# Designing a minibinder for a LAGLIDADG homing endonuclease

The target is a homing endonuclease LAGLIDADG domain-containing protein from Candidatus Wolfebacteria, possibly one domain of it: MELWLIGVMLYWAEGGKSIRGIVRFSNSDPEMIKIIMAFFRKICRVPEEKFRGYIHIHPHLDYKKAEKYRSSIANIPLSKFYKTYRKMNRFSKNKKDNLPFGTFDVYILSTELFLKISGWARGIFGSYHK

The starting design is an 89-residue minibinder: SKKRVKEAIKLLNNIFTQLANDPDMPHEALIGIMADKLEVYAEKGFSKEELEAIADFMVSFGREKAGFSEKDIKKLIKKQKKVIKKYHN

Predicted complex (target, then binder):
Amino acid sequence: MELWLIGVMLYWAEGGKSIRGIVRFSNSDPEMIKIIMAFFRKICRVPEEKFRGYIHIHPHLDYKKAEKYRSSIANIPLSKFYKTYRKMNRFSKNKKDNLPFGTFDVYILSTELFLKISGWARGIFGSYHK
Amino acid sequence: SKKRVKEAIKLLNNIFTQLANDPDMPHEALIGIMADKLEVYAEKGFSKEELEAIADFMVSFGREKAGFSEKDIKKLIKKQKKVIKKYHN
């Protein structure tokens, strides 16, 4: 019950809501990724073969380190990662680009799950309008 | 049947238009997503002919709307053939 409410509200706050049929959660924080993955696995019962990973990382940073880190945090095999956008022309030697492991996306291509999470979130919000 | 293929193409057109307009979505990632969406329909029991129609739409979209090179198109077709063969071999 607690994980269900945490996962629904976290997805509503940080998850992709605009593309019907694509469940996408983006975050740089490993603790947010761990929580959302537990929600997807334990509450949503997403089969492991349905998970895909994707990393947004600046081209000057170590992509291979980021892959290994993100794979270990999410427990998603590297073979399930979409290719990273590595040709972004953003260059910076300054301190403002301090995400050594970038931002991680988890994708689940499921209309049914998208609608289920959306329905759960709307049901929760509906209970507080009165 | 023709009806469910038309419905799938309508949904996919909306999805791919949004993804193609995302500046952080490289062609190779979109190709991967396209192949994975084709597999979703294969898992739902779409026929070989229905999957081929959806795959043809994805190729046309890639060429006409997403700016896929011929190298990108070859990669997409290879992945699509692998999906269809897995379910209709």

The site on the target combines strand residues (Ile22, Arg24, Arg52, Tyr54, His56, Tyr107, Leu109) with loops at Ser18–Gly21 and Tyr82–Tyr85 and the helical Lys50 and Glu112. The binder meets it with helix 1, helix 2 and the loop between them.

All structures and binding outcomes here are computed estimates, and none has been measured. In each round, a script makes a mutation in the working design, the best one so far, and the two are compared.

## Helix 2 and the connecting loop

What does Ile33Met do in helix 2? Predicted binding is essentially unchanged, and isoleucine stays. The binder's Ile33 rests against target Tyr82, and the longer, more flexible methionine keeps that contact while reaching target Tyr107. Either nonpolar side chain appears to suit this aromatic patch.

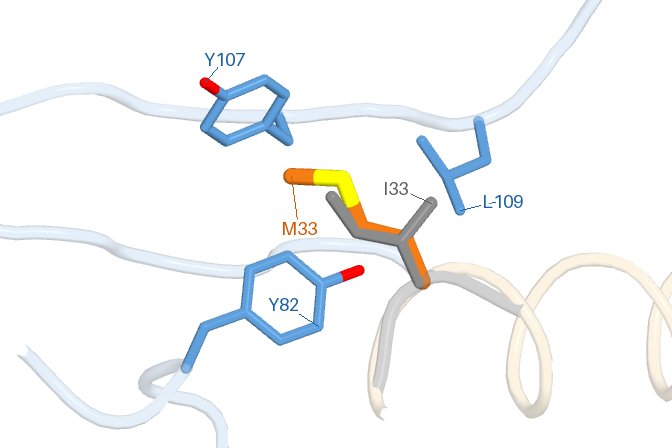
Ile33Met near target Tyr82, Tyr107 and Leu109, with the old side chain gray, the new one orange and target residues blue. The close-ups each come from a single predicted structure, whose polar contacts are dashed; a bond that most other predictions lack is treated as absent in the text.

How does Asp22Glu fare in the loop? It is predicted to boost binding greatly and becomes the working design. Both acids form a salt bridge with target Arg24, but glutamate is one carbon longer. Nearby, binder Asp24 gives up a backbone hydrogen bond to target Tyr54 and gains a hydrogen bond to target His56. The binder's Pro26 now meets target Thr84, and its Ile33 meets target Tyr107. The extra reach may let the loop settle more comfortably while keeping the charges paired.

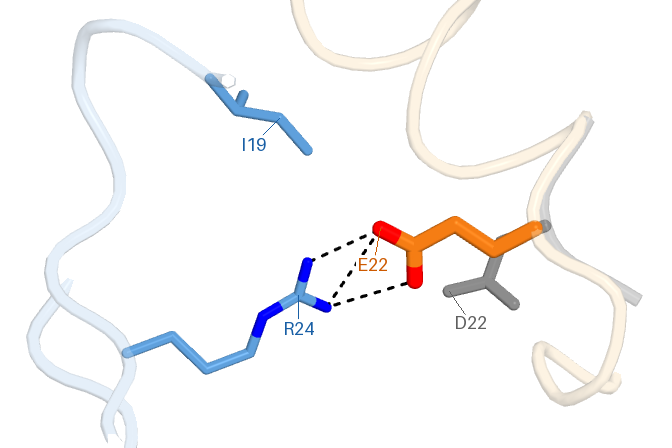
Asp22Glu beside target Ile19 and Arg24.

## Helix 1

What follows from Gln18Asp? The mutation is predicted to impair binding and is dropped. Glutamine and aspartate both lie against target Ile19, so the contacts do not explain the loss. One possibility is that a short, charged side chain is costly to shelter beside a hydrophobic one.

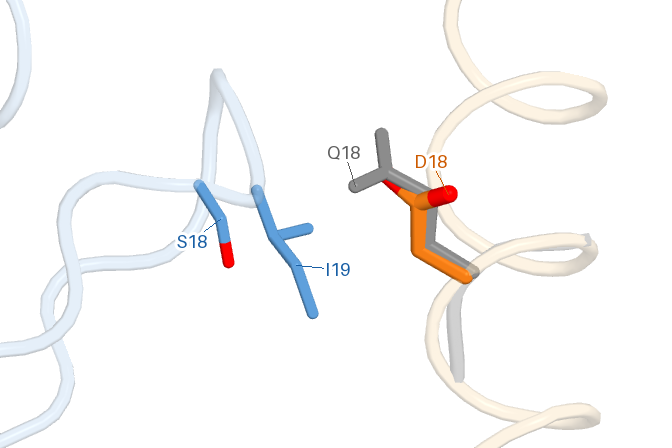
Gln18Asp beside target Ser18 and Ile19.

Does Leu11Gln make a difference, earlier in the same helix? It is computed to be neutral, so leucine remains. The binder's Leu11 only grazes target Arg20 and Thr111, and the polar glutamine makes no lasting contact. At this stage the position seems too peripheral for the swap to matter.

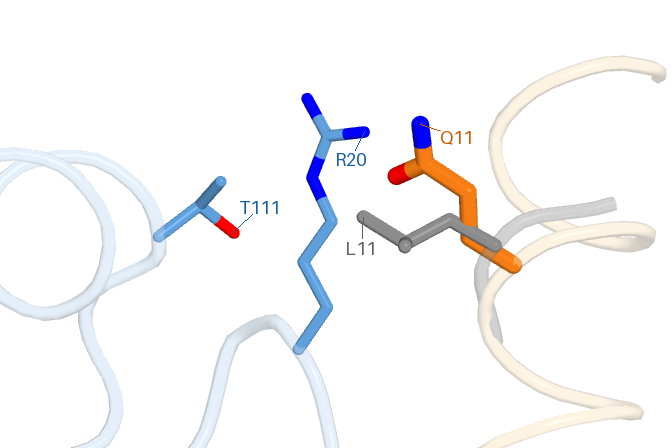
Leu11Gln near target Arg20 and Thr111.

## The loop beside target His56

What happens with Asp24Tyr? The variant is less likely to bind, by the model, and is set aside. The binder's Asp24 sits against target His56 and hydrogen-bonds to it, whereas tyrosine merely brushes target Tyr54, His56 and Arg86. Binder Lys37 gains a hydrogen bond to the backbone of target Gly21, but binder Pro26 leaves target Thr84. The ring seems to trade a close polar fit for loose contact.

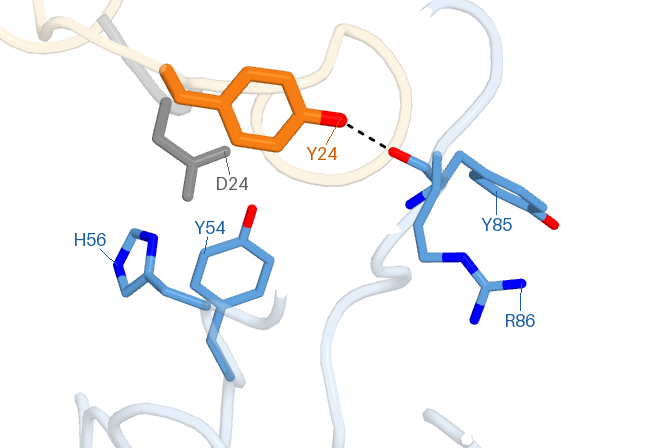
Asp24Tyr among target Tyr54, His56, Tyr85 and Arg86.

And Asp24Phe, the same ring without its hydroxyl? This is predicted to diminish binding, and aspartate stays. Phenylalanine leans on target Phe91 and its backbone hydrogen-bonds to target Tyr54, but the hold on target His56 is gone. Both aromatic replacements lose that hydrogen bond, suggesting that a small polar partner for the histidine is worth more here than a large ring.

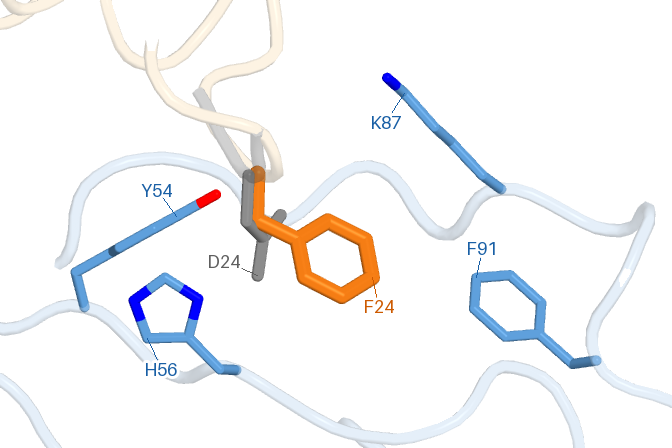
Asp24Phe among target Tyr54, His56, Lys87 and Phe91.

## The face of helix 2

What is the effect of Ile33Tyr? It is computed to be strongly unfavorable and is discarded. Isoleucine lay against target Tyr82 and Tyr107. Tyrosine instead meets target Gly21 and Ile22 and hydrogen-bonds to the backbone of target Arg20, with the whole binder repositioned. Binder Pro26 and Glu28 move onto target Tyr82, while binder Ile15 loses target Ile19 and Ile22, and binder Asp24 loses its bond to target His56. The ring is probably too bulky for the original fit.

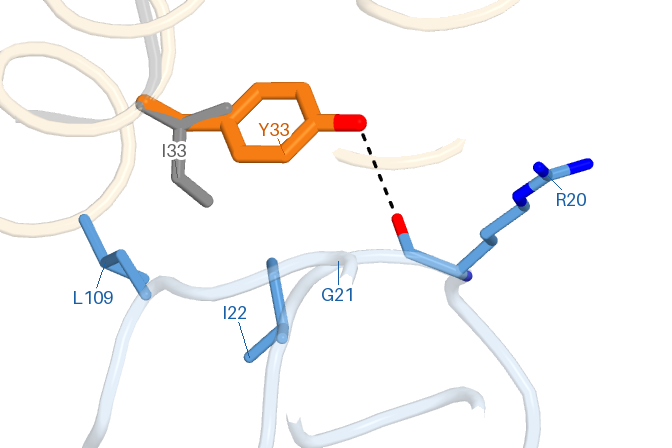
Ile33Tyr near target Arg20, Gly21, Ile22 and Leu109, with the old binder laid onto the new pose.

How about Lys37Tyr, one turn along the helix? It is predicted to improve binding and joins Asp22Glu in the working design. Lysine lay against target Leu109. Tyrosine keeps that contact, covers target Gly21 and hydrogen-bonds to its backbone. Because glycine has no side chain, it plausibly leaves room for a ring and exposes backbone for a hydroxyl to reach.

Binder Pro26 loses target Thr84, but helix 1 engages more fully. Its Leu11 meets target Arg20, its Ile15 meets target Gly21, and its Gln18 hydrogen-bonds to the backbone of target Ser18.

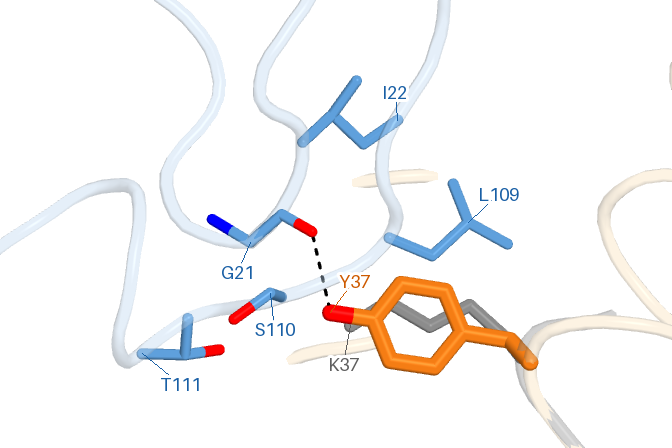
Lys37Tyr among target Gly21, Ile22, Leu109, Ser110 and Thr111.

What does Ile33Lys bring? The variant is far less likely to bind, by the model, and is not kept. The binder's Ile33 now nestles among target Tyr82, Tyr107 and Leu109. With lysine, no reliable placement of the binder emerges, so its contacts cannot be read. Burying a positive charge in this largely nonpolar patch is a likely cause.

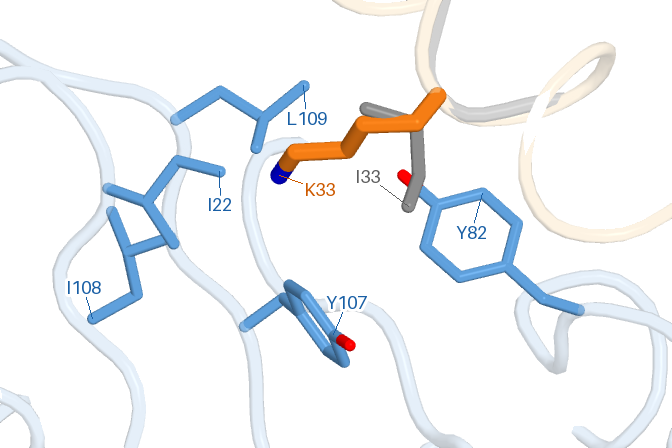
Ile33Lys near target Ile22, Tyr82, Tyr107, Ile108 and Leu109, with the variant laid onto the earlier design's pose.

Does Ala29Asn change matters? Predicted binding holds level, and alanine is retained. Alanine touches target Tyr54. Asparagine adds hydrogen bonds to that residue and to the backbone of target Lys83, and lies against target Tyr82 and Lys83. Binder Pro23 and Asp24 also pick up target Tyr85. However, close contact is lost between binder Pro26 and target Tyr54, binder Ile33 and target Tyr107, and binder Asp36 and target Tyr82. The gains and losses appear to cancel.

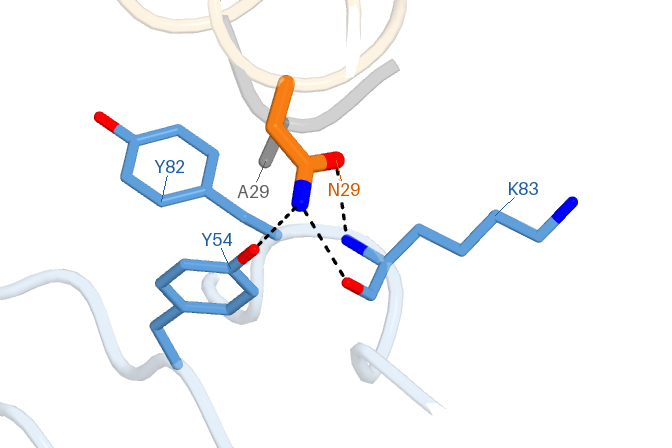
Ala29Asn beside target Tyr54, Tyr82 and Lys83.

What comes of Asp36Phe? It is computed to be unfavorable, so the working design keeps aspartate. That acid forms a salt bridge with target Arg52 and a hydrogen bond with target Tyr82, and phenylalanine can make neither. The binder shifts, placing the ring against target Gly21, Leu109 and Ser110. Binder Pro26 and Glu28 gain target Tyr82, while binder Leu11 and Ile15 lose contacts along target Arg20–Ile22. The aspartate probably helps hold the binder in register, though the ring's bulk may also contribute.

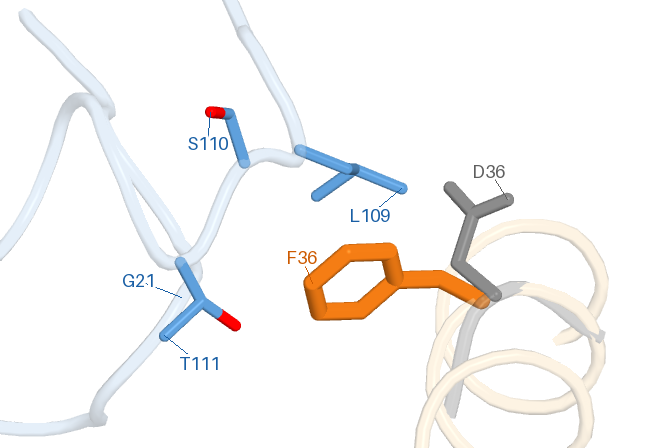
Asp36Phe near target Gly21, Leu109, Ser110 and Thr111, with the old binder laid onto the new pose.

## Helix 1 at target Ser18 and Ile19

How does Gln18Phe turn out? It is predicted to impair binding and is not carried forward. Glutamine lies against target Ile19 and hydrogen-bonds to the backbone of target Ser18. Phenylalanine touches both residues without that bond, and binder Leu19 loses its contact with target Ile19. The large ring may disturb the packing of its neighbor.

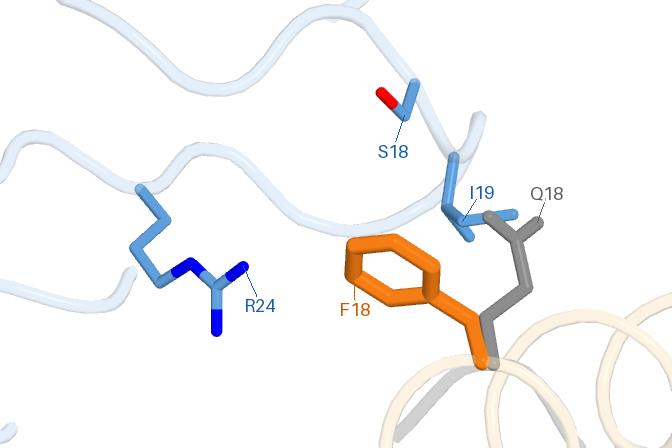
Gln18Phe near target Ser18, Ile19 and Arg24.

What about Gln18Lys? The model finds it about as likely to bind, and glutamine stays. Lysine preserves both the hydrogen bond to target Ser18 and the contact with target Ile19, while binder Pro26 regains target Thr84. A flexible chain with a hydrogen-bond donor at its tip appears able to stand in for glutamine.

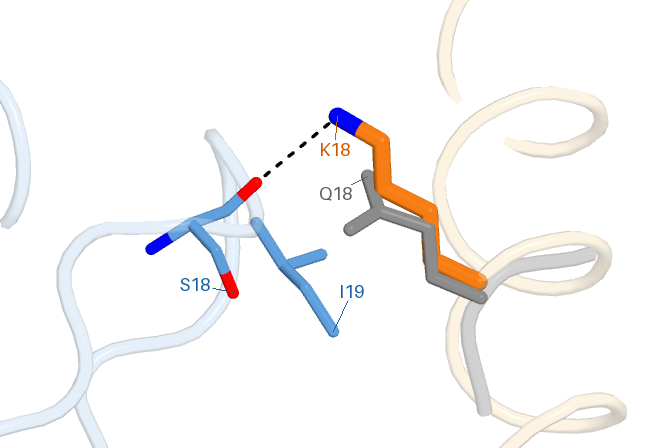
Gln18Lys beside target Ser18 and Ile19.

And Gln18His? The computed effect is negligible, leaving the working design as it is. Histidine stays against target Ile19 but lacks the hydrogen bond to target Ser18. That bond therefore seems dispensable, and its absence alone is unlikely to explain the phenylalanine result. Taken together, the variants suggest a preference for polar side chains that are not acidic.

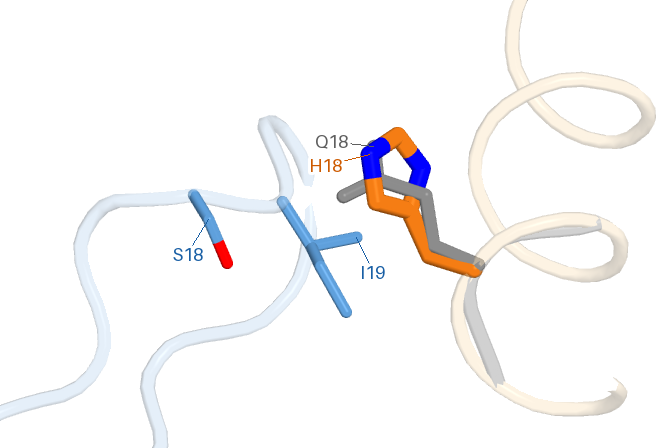
Gln18His beside target Ser18 and Ile19.

## Along helix 2

What does Ile33Val do? It is predicted to leave binding much the same, and isoleucine remains. Valine, one carbon smaller, keeps target Tyr82 and Leu109 but no longer reaches target Tyr107. As with methionine, modest size and nonpolar character seem to count for more than touching that particular tyrosine.

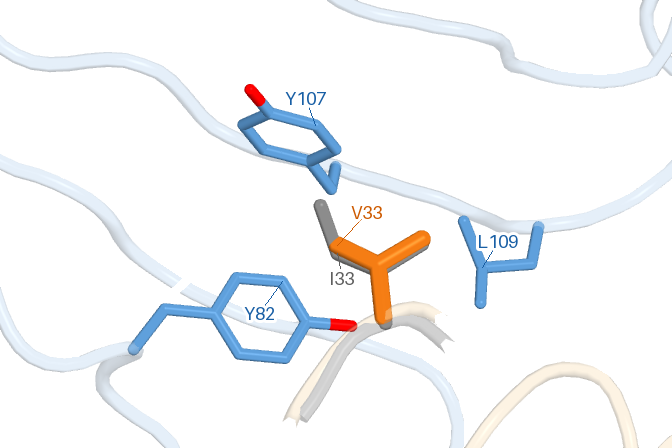
Ile33Val near target Tyr82, Tyr107 and Leu109.

How does Glu43Ser fare? It is computed to be neither favorable nor unfavorable and is not adopted. Glutamate forms a salt bridge with target Lys50, while the short serine has no consistent partner. Binder Pro26 also loses target Tyr85. The bridge may contribute little because water competes well for charges at the rim of an interface.

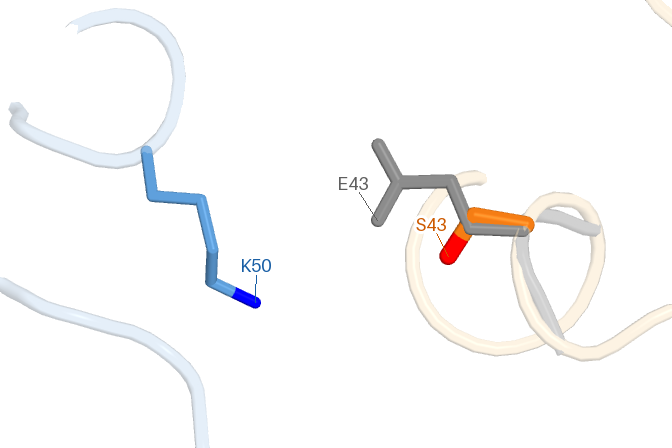
Glu43Ser near target Lys50.

## What this target wants

The best design overall carries Asp22Glu + Lys37Tyr: SKKRVKEAIKLLNNIFTQLANEPDMPHEALIGIMADYLEVYAEKGFSKEELEAIADFMVSFGREKAGFSEKDIKKLIKKQKKVIKKYHN

It is predicted to bind far better than the starting design, and its interface is modelled with confidence.

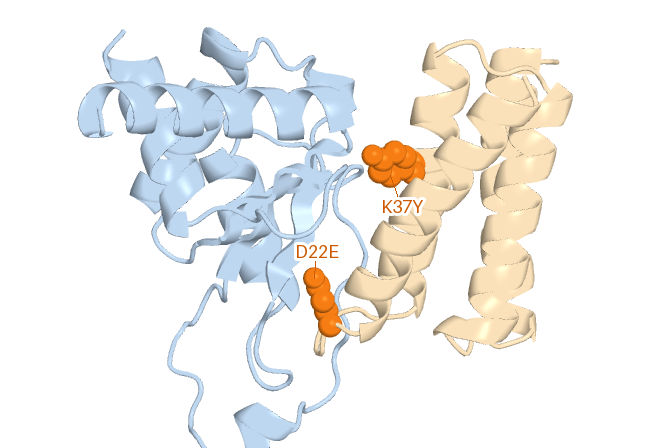
The whole final complex, with the target pale blue, the binder pale orange and the side chains that differ from the start as orange spheres.

In the binder's loop, the predictions favor glutamate at 22, pairing with target Arg24. They also favor aspartate over an aromatic ring at 24, which in the final model lies against target His56 and hydrogen-bonds through its backbone to target Tyr54.

On helix 2, they favor a modest nonpolar side chain at 33 (isoleucine, valine or methionine) facing target Tyr82, aspartate at 36 for target Arg52 and Tyr82, and tyrosine at 37 over target Gly21 and Leu109. Positions 29 and 43 tolerate the polar swaps tried.

On helix 1, they favor glutamine, lysine or histidine at 18. The binder's Ile15 and Leu19 cover target Ile19 and Ile22, and its Lys44 on helix 2 pairs with target Glu112, though none of these three positions was varied.

The predictions argue most strongly against tyrosine or lysine at binder position 33. They also disfavor aromatic rings at 24, phenylalanine at 36, and aspartate or phenylalanine at 18.